The site on bacterial DNA polymerase V posed a mixed chemical problem. Tryptophan and tyrosine rings, which favor burial, lay among polar side chains and an arginine-rich N-terminus, so a binder had to cover hydrophobic surface without stranding charges. All structures and binding effects described here were computed, not measured in a laboratory.

Target sequence: MPRRYEIDAAWRAAITREQDGRQTVTTAAFVRELHKFNWHWTPRQANQWIETYVTVFRDVSPSEGENRTFQLFNPNGGR

Starting 83-residue minibinder: SSDVERLVELLRSGNYSDFFWTVFDLLLERAGRDRRLFRRALSRMRREVERRLGGDPELREDARDLFDFAADFYDPVLRREES

Modelled complex:
Amino acid sequence: MPRRYEIDAAWRAAITREQDGRQTVTTAAFVRELHKFNWHWTPRQANQWIETYVTVFRDVSPSEGENRTFQLFNPNGGR
Amino acid sequence: SSDVERLVELLRSGNYSDFFWTVFDLLLERAGRDRRLFRRALSRMRREVERRLGGDPELREDARDLFDFAADFYDPVLRREES
């Protein structure tokens, strides 16, 4: 019955492994995965959750807007 | 027409998303960054909703979990004031 695990599962399902090994999540992908669990968050609400709980990803978005791109921190300097 | 009646209706209809964000918005509105007001507002809201759910243990547990989740989500705002 813990409904929180669905949010974490959606986050993990939204992770994309790029060809260069980077792991990224976009806000849109996270929102899309949340919908599969009947969590109907707006991008703004999703970004609030990400900013609150996701400490090992950083925002690497190239421009302004609510569809952010978050990348798993890589201490070896990979982008 | 109270906020409590709305929260109960959202929970009974299975609308966890709107329940969660309604609780979050109400806590922000009533308490801002004040830890004591936050704790009082949360406690009062929780009691009022649970009272309306009566003897339905499943809905009461769901409400408890969602209130805990909303409070944990709100907590970083409170922690910024402490650092």
């Amino acid at each position: 019955m813990p409904r929180r695990y669905e949010i974490d599962a959606a986050w993990r399902a939204a992770i994309t492994r790029e060809q260069d090994g980077r792991q990224t999540v976009t806000t849109a992908a996270f929102v899309r995965e949340l919908h599969k669990f009947n969590w109907h968050w707006t991008p703004r609400q999703a970004n609030q959750w990400i900013e609150t709980y996701v400490t090992v990803f950083r925002d690497v978005s190239p421009s302004e807007g609510e569809n952010r791109t978050f990348q798993l921190f890589n201490p070896n300097g990979g982008r | 027409s109270s906020d409590v009646e709305r929260l109960v209706e959202l929970l009974r209809s299975g609308n966890y998303s709107d329940f969660f964000w309604t609780v979050f918005d109400l806590l922000l509105e009533r308490a801002g960054r004040d830890r004591r007001l936050f704790r009082r507002a949360l406690s009062r809201m929780r009691r009022e909703v649970e009272r309306r759910l009566g003897g339905d243990p499943e809905l009461r547990e769901d409400a408890r979990d969602l209130f805990d989740f909303a409070a944990d989500f709100y907590d970083p705002v409170l922690r910024r004031e402490e650092s």

The binder initially engaged through helix 2, where S17 and W21 met the target's H40 to Q48 region, and helix 4, where F69, D72 and F73 lay against target residues including R4, W39 and Y53. Each design was compared with its parent, the best sequence up to that point.

## Design 1: W21D

W21D came out behind in the prediction. The binder's tryptophan had rested against target W41, Q45 and Q48, and with aspartate no reliable complex was modelled. A small carboxylate probably could not replace the broad indole surface.

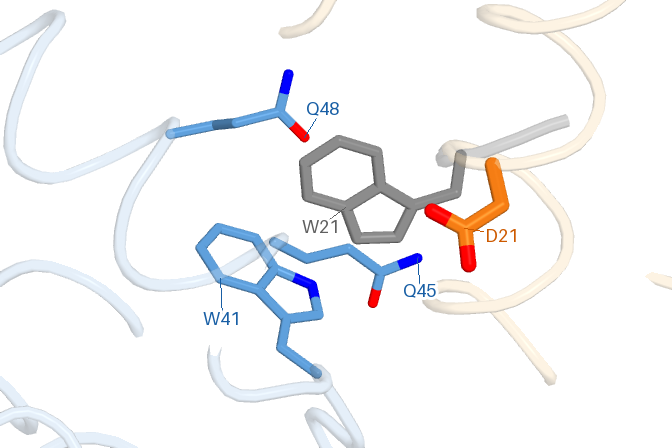
W21D overlaid on the parent's pose near target W41, Q45 and Q48, with the old side chain gray, the new one orange and target residues blue. Here and below, any dashes link polar atoms that lie close in one sampled model; the text goes by what most predictions agree on, which may be fewer bonds.

## Design 2: W21V and F73M

W21V with F73M underperformed in silico. Binder F73 had covered target Q48, W49, T52 and Y53, so two aromatic contacts were altered at once. The binding mode became uncertain, and neither substitution could be blamed alone.

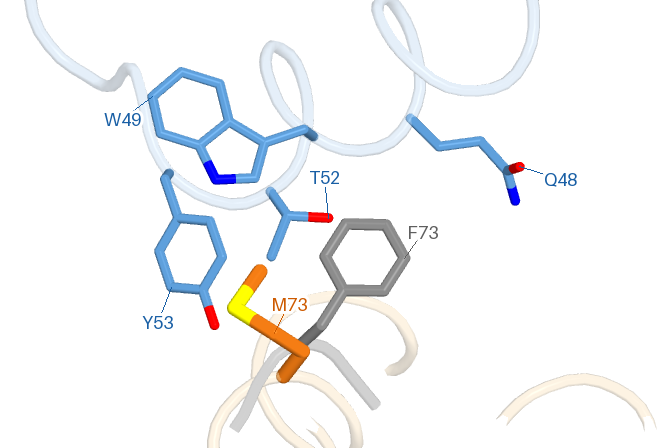
F73M overlaid on the parent's pose near target Q48, W49, T52 and Y53.

## Design 3: E61A

Predicted binding was greatly improved by E61A, which was carried forward. The helix 4 glutamate had lain against target M1, whereas alanine made no persistent contact. Binder S17, D65 and F69 gained packing against target W39, P2 and Y53, respectively. Removing a carboxylate from beside a hydrophobic methionine may have let the helices settle more closely.

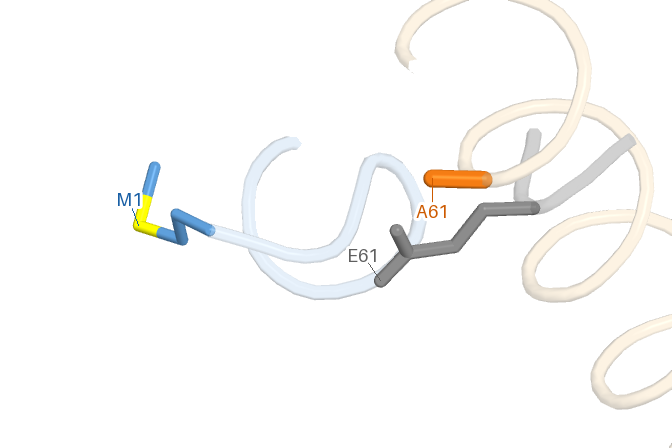
E61A beside target M1.

## Design 4: L10F and W21F

L10F with W21F fell far behind in the prediction, yielding no dependable pose. Binder L10, in helix 1, had lain outside the interface. Phenylalanine at 21 may have covered target W41, Q45 and Q48 less well than tryptophan, but a bulkier residue 10 could also have disturbed the fold.

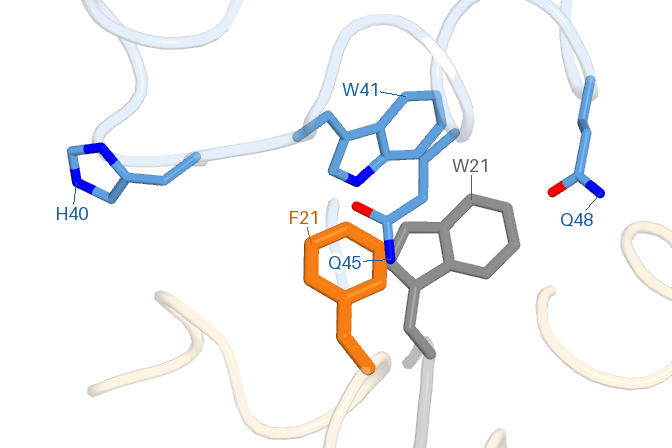
W21F with target H40, W41, Q45 and Q48.

## Design 5: D68S and F73M

Combining D68S and F73M sharply reduced predicted binding. Binder D68 had only grazed target R4, while F73 had added a backbone hydrogen bond with target Y53 to its packing. The variant could not be placed reliably, leaving the lost charge and the lost ring unresolved as causes.

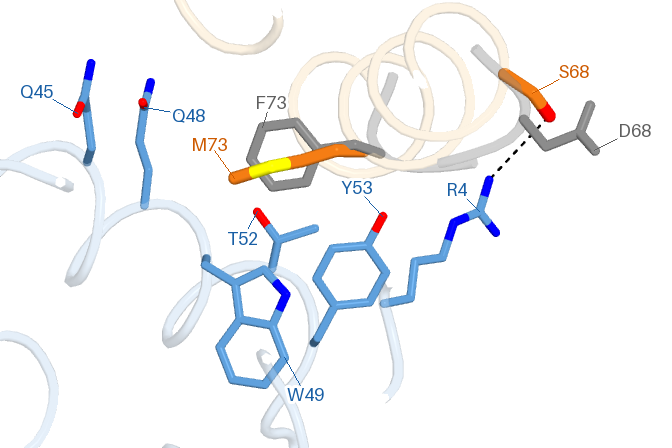
F73M and D68S with target R4, Q45, Q48, W49, T52 and Y53.

## Design 6: D65A and F73L

D65A with F73L underperformed badly in silico, again without a credible pose. Binder D65 had touched target P2. Branched leucine may have fitted poorly between target W49 and Y53, although its effect was not isolated.

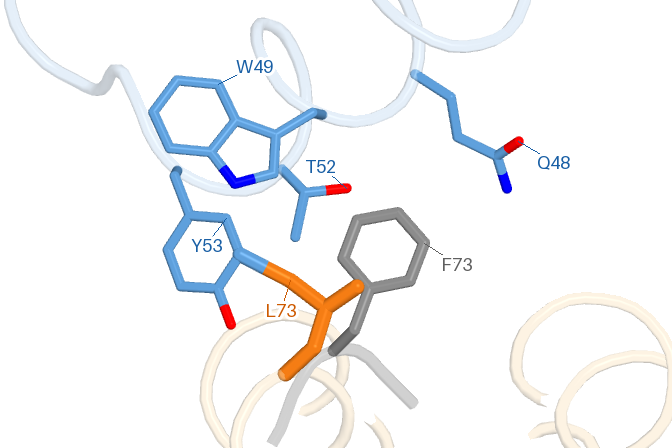
F73L with target Q48, W49, T52 and Y53.

## Design 7: D65E and V77P

D65E with V77P came out ahead in the prediction and became the parent. Neither new residue held a steady contact. Target P2 passed from binder D65 to Y16, D62 and L66, while Y16 and D62 lost target R3, including a salt bridge, and S17 lost target W39. This rearrangement did not clearly explain the gain.

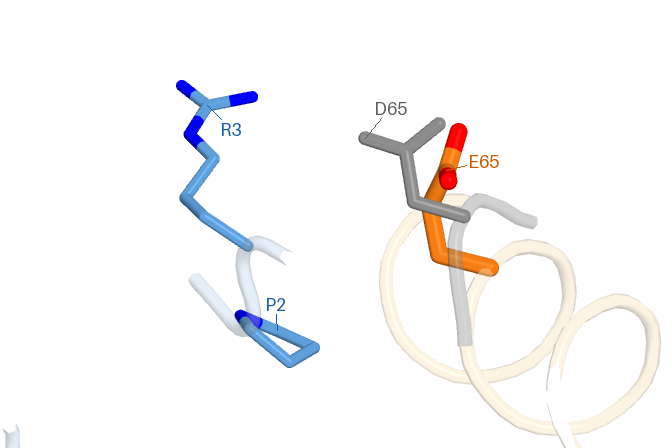
D65E near target P2 and R3.

## Design 8: D72V and F73W

Predicted binding was greatly reduced by D72V with F73W. Binder D72 had formed a salt bridge with target R4 and a hydrogen bond with target Y53, neither possible for a valine side chain. The binder adopted a different pose, with V72 skimming target T55 and W73 against target W11, V54 and V56. Lost polar pairing, a larger ring, or both may have displaced it.

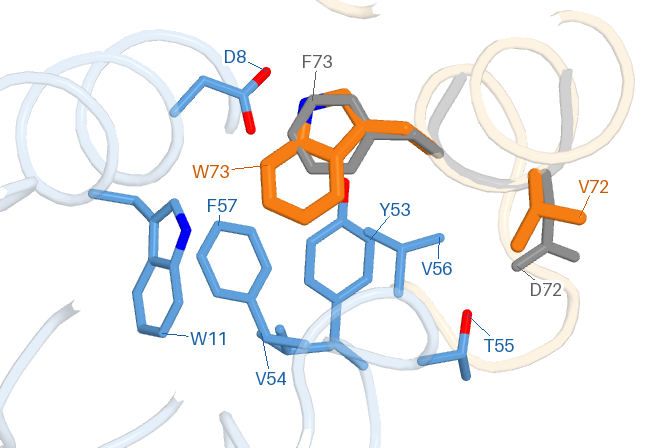
F73W and D72V, with the old binder overlaid on the new pose, near target D8, W11 and Y53 to F57.

## Design 9: F69W and F73R

F69W with F73R finished far behind in the prediction, with no trustworthy complex. Binder F69 had nestled among target R4, I7, W41, W49 and Y53. Arginine at 73 plausibly put charge where the aromatic patch favored a nonpolar group, though position 69 had also grown.

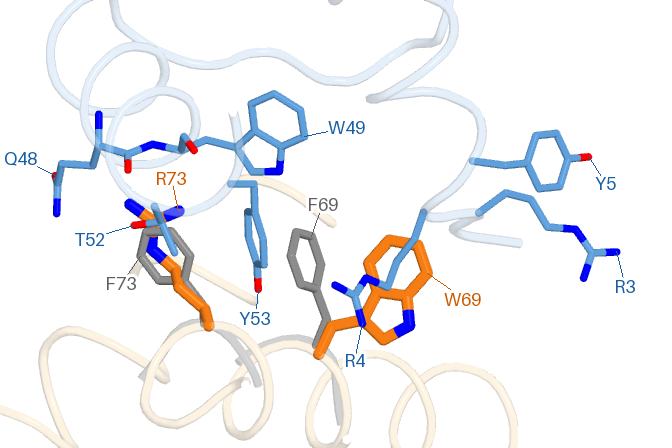
F69W and F73R overlaid on the parent's pose near target R3, R4, Y5, Q48, W49, T52 and Y53.

## Design 10: A41E, P76A and P77R

Together, A41E, P76A and P77R outperformed the parent in silico and were retained. Binder residue 41, in helix 3, remained outside the interface. A76 packed against target Y53, which proline had merely brushed, and R77 gained a hydrogen bond to target Q48. Binder E65 now paired with target R3 and joined L66 against target M1, although some packing on target P2 and W49 was lost. Removing consecutive prolines may have steadied the end of helix 4, but no substitution was tested alone.

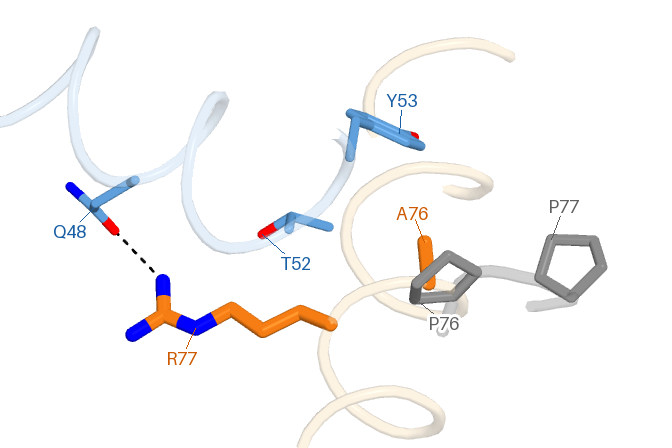
P76A and P77R with target Q48, T52 and Y53.

## Design 11: Y16L, A76Y and R77Q

Y16L, A76Y and R77Q left predicted binding much reduced. Binder Y16 had covered target M1 and P2, whereas leucine only grazed target W39. Y76 and Q77 both reached target T52, but the hydrogen bond to target Q48 disappeared, as did the salt bridge from binder E65 to target R3. New contacts around target Y53 apparently could not compensate.

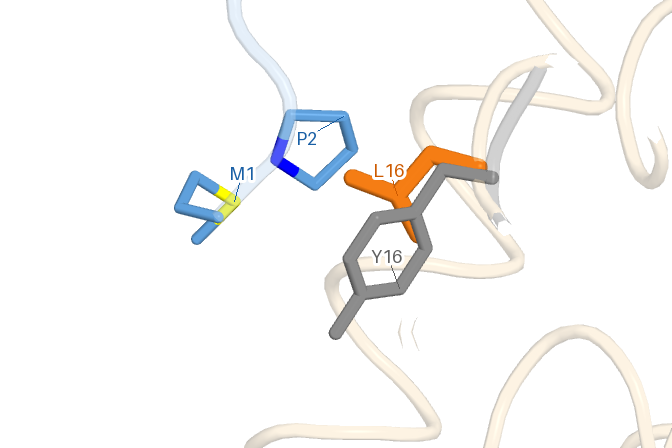
Y16L near target M1 and P2.

## Design 12: F20I, F24Q and E65I

The combination of F20I, F24Q and E65I strongly underperformed in silico and gave no reliable pose. Isoleucine could not reproduce the salt bridge between binder E65 and target R3. Binder F20 and F24 had scarcely reached target W41 and Q48, but their rings may have supported helix 2.

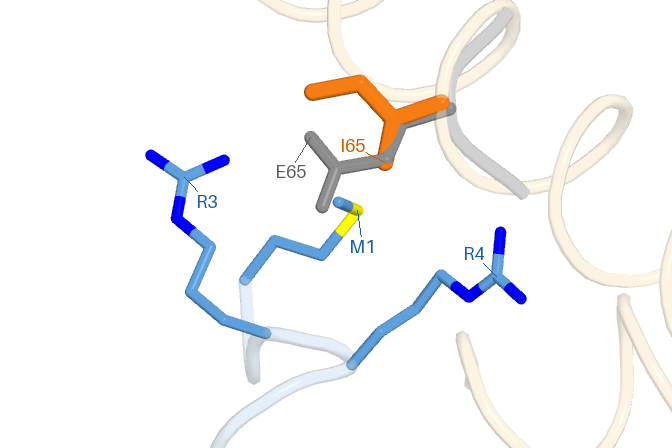
E65I overlaid on the parent's pose near target M1, R3 and R4.

## Design 13: E48Q, E65A and F69W

Predicted binding was essentially unchanged by E48Q, E65A and F69W, so the parent was kept. Binder residue 48 stayed clear of the target, and W69 preserved packing on target R4, I7, W39 and W41. A65 gave up target M1 and R3, while binder Y16 gained a hydrogen bond to the M1 backbone. The salt bridge at 65 thus seemed dispensable here, and the tolerance of W69 pointed toward F73R as the problem in design 9.

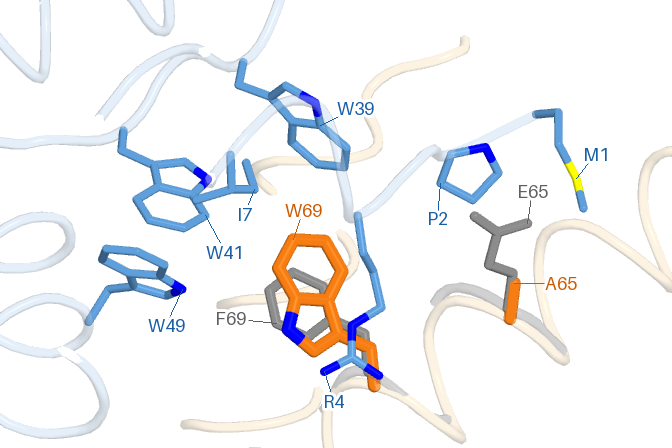
F69W and E65A with target M1, P2, R4, I7, W39, W41 and W49.

## Design 14: F73M

F73M alone came out level in the prediction and was not adopted. Methionine kept the contacts with target Q48, W49, T52 and Y53 and added a backbone hydrogen bond to Y53. Its flexible, nonpolar chain apparently could stand in for the ring. The losses in designs 2 and 5 may therefore have reflected the accompanying substitutions or the earlier parents.

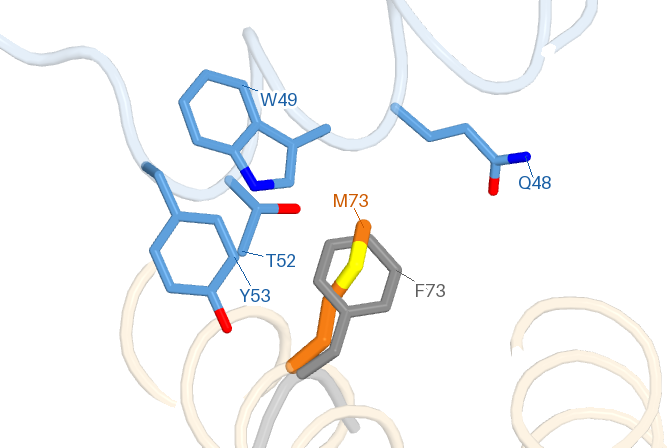
F73M with target Q48, W49, T52 and Y53.

## Design 15: F24H, F73M and R77K

F24H, F73M and R77K roughly matched the parent in silico and did not replace it. Binder H24, like phenylalanine, only skimmed target Q48, and M73 again covered the aromatic patch. K77 maintained the hydrogen bond to target Q48 and touched target T52, suggesting that either long, basic donor could serve.

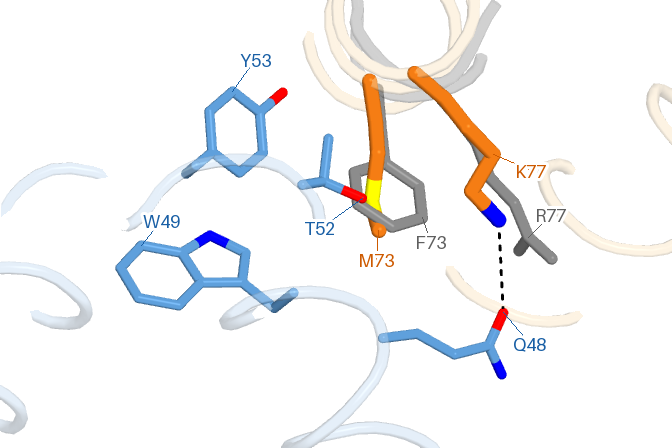
F73M and R77K with target Q48, W49, T52 and Y53.

## Design 16: D62P, E65W and L66H

With D62P, E65W and L66H, predicted binding dropped steeply. All three original residues had packed against target M1. W65 spread across target M1 to R4 without a salt bridge, P62 lost contact, and H66 just reached target R3 and W39. Binder F69 and D72 also lost packing on target W41 and R4. Proline may have distorted helix 4, or the added bulk may have shifted it.

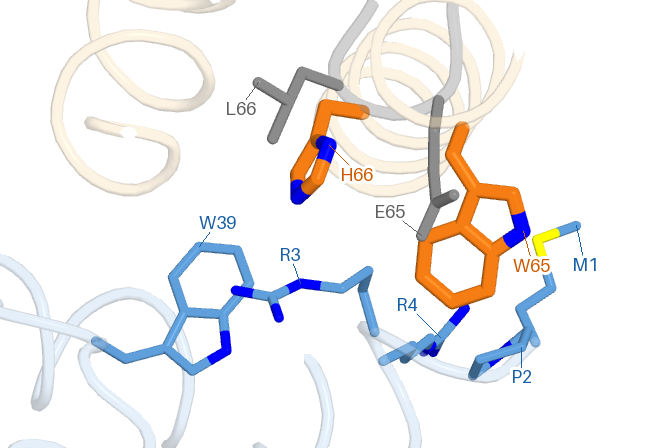
E65W and L66H with target M1, P2, R3, R4 and W39.

## What the predictions favored

Design 10 was the best overall, with a confidently modelled interface and predicted binding far better than at the start. It carried A41E, E61A, D65E, P76A and V77R.

Final sequence: SSDVERLVELLRSGNYSDFFWTVFDLLLERAGRDRRLFRRELSRMRREVERRLGGDPELRADARELFDFAADFYDARLRREES

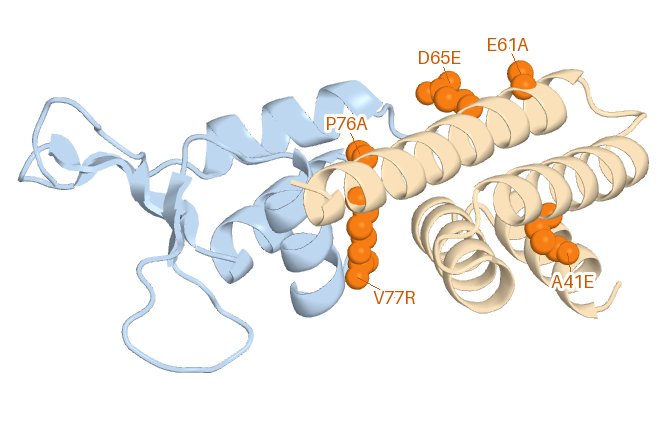
The final complex, with the target pale blue, the binder pale orange and side chains that differ from the start as orange spheres.

The predictions favored a hydrophobic center: binder W21 against target W41, Q45 and Q48, phenylalanine or tryptophan at 69 beside target I7 and W39, and phenylalanine or, in the final background, methionine at 73 against target W49 and Y53. Around it, they favored binder S17 bonding to the target's H40 backbone, acidic D72 opposite target R4, a small residue at 76, and arginine or lysine at 77 reaching target Q48. The target's N-terminus was best accommodated by binder Y16, D62 and L66, with alanine rather than glutamate at 61.

Every replacement of W21 accompanied a predicted loss. Other changes to avoid, though tested only in combination, were charge or extra bulk at 73, loss of the acid at 72, loss of the ring at 16, and proline or large rings along positions 62 to 66.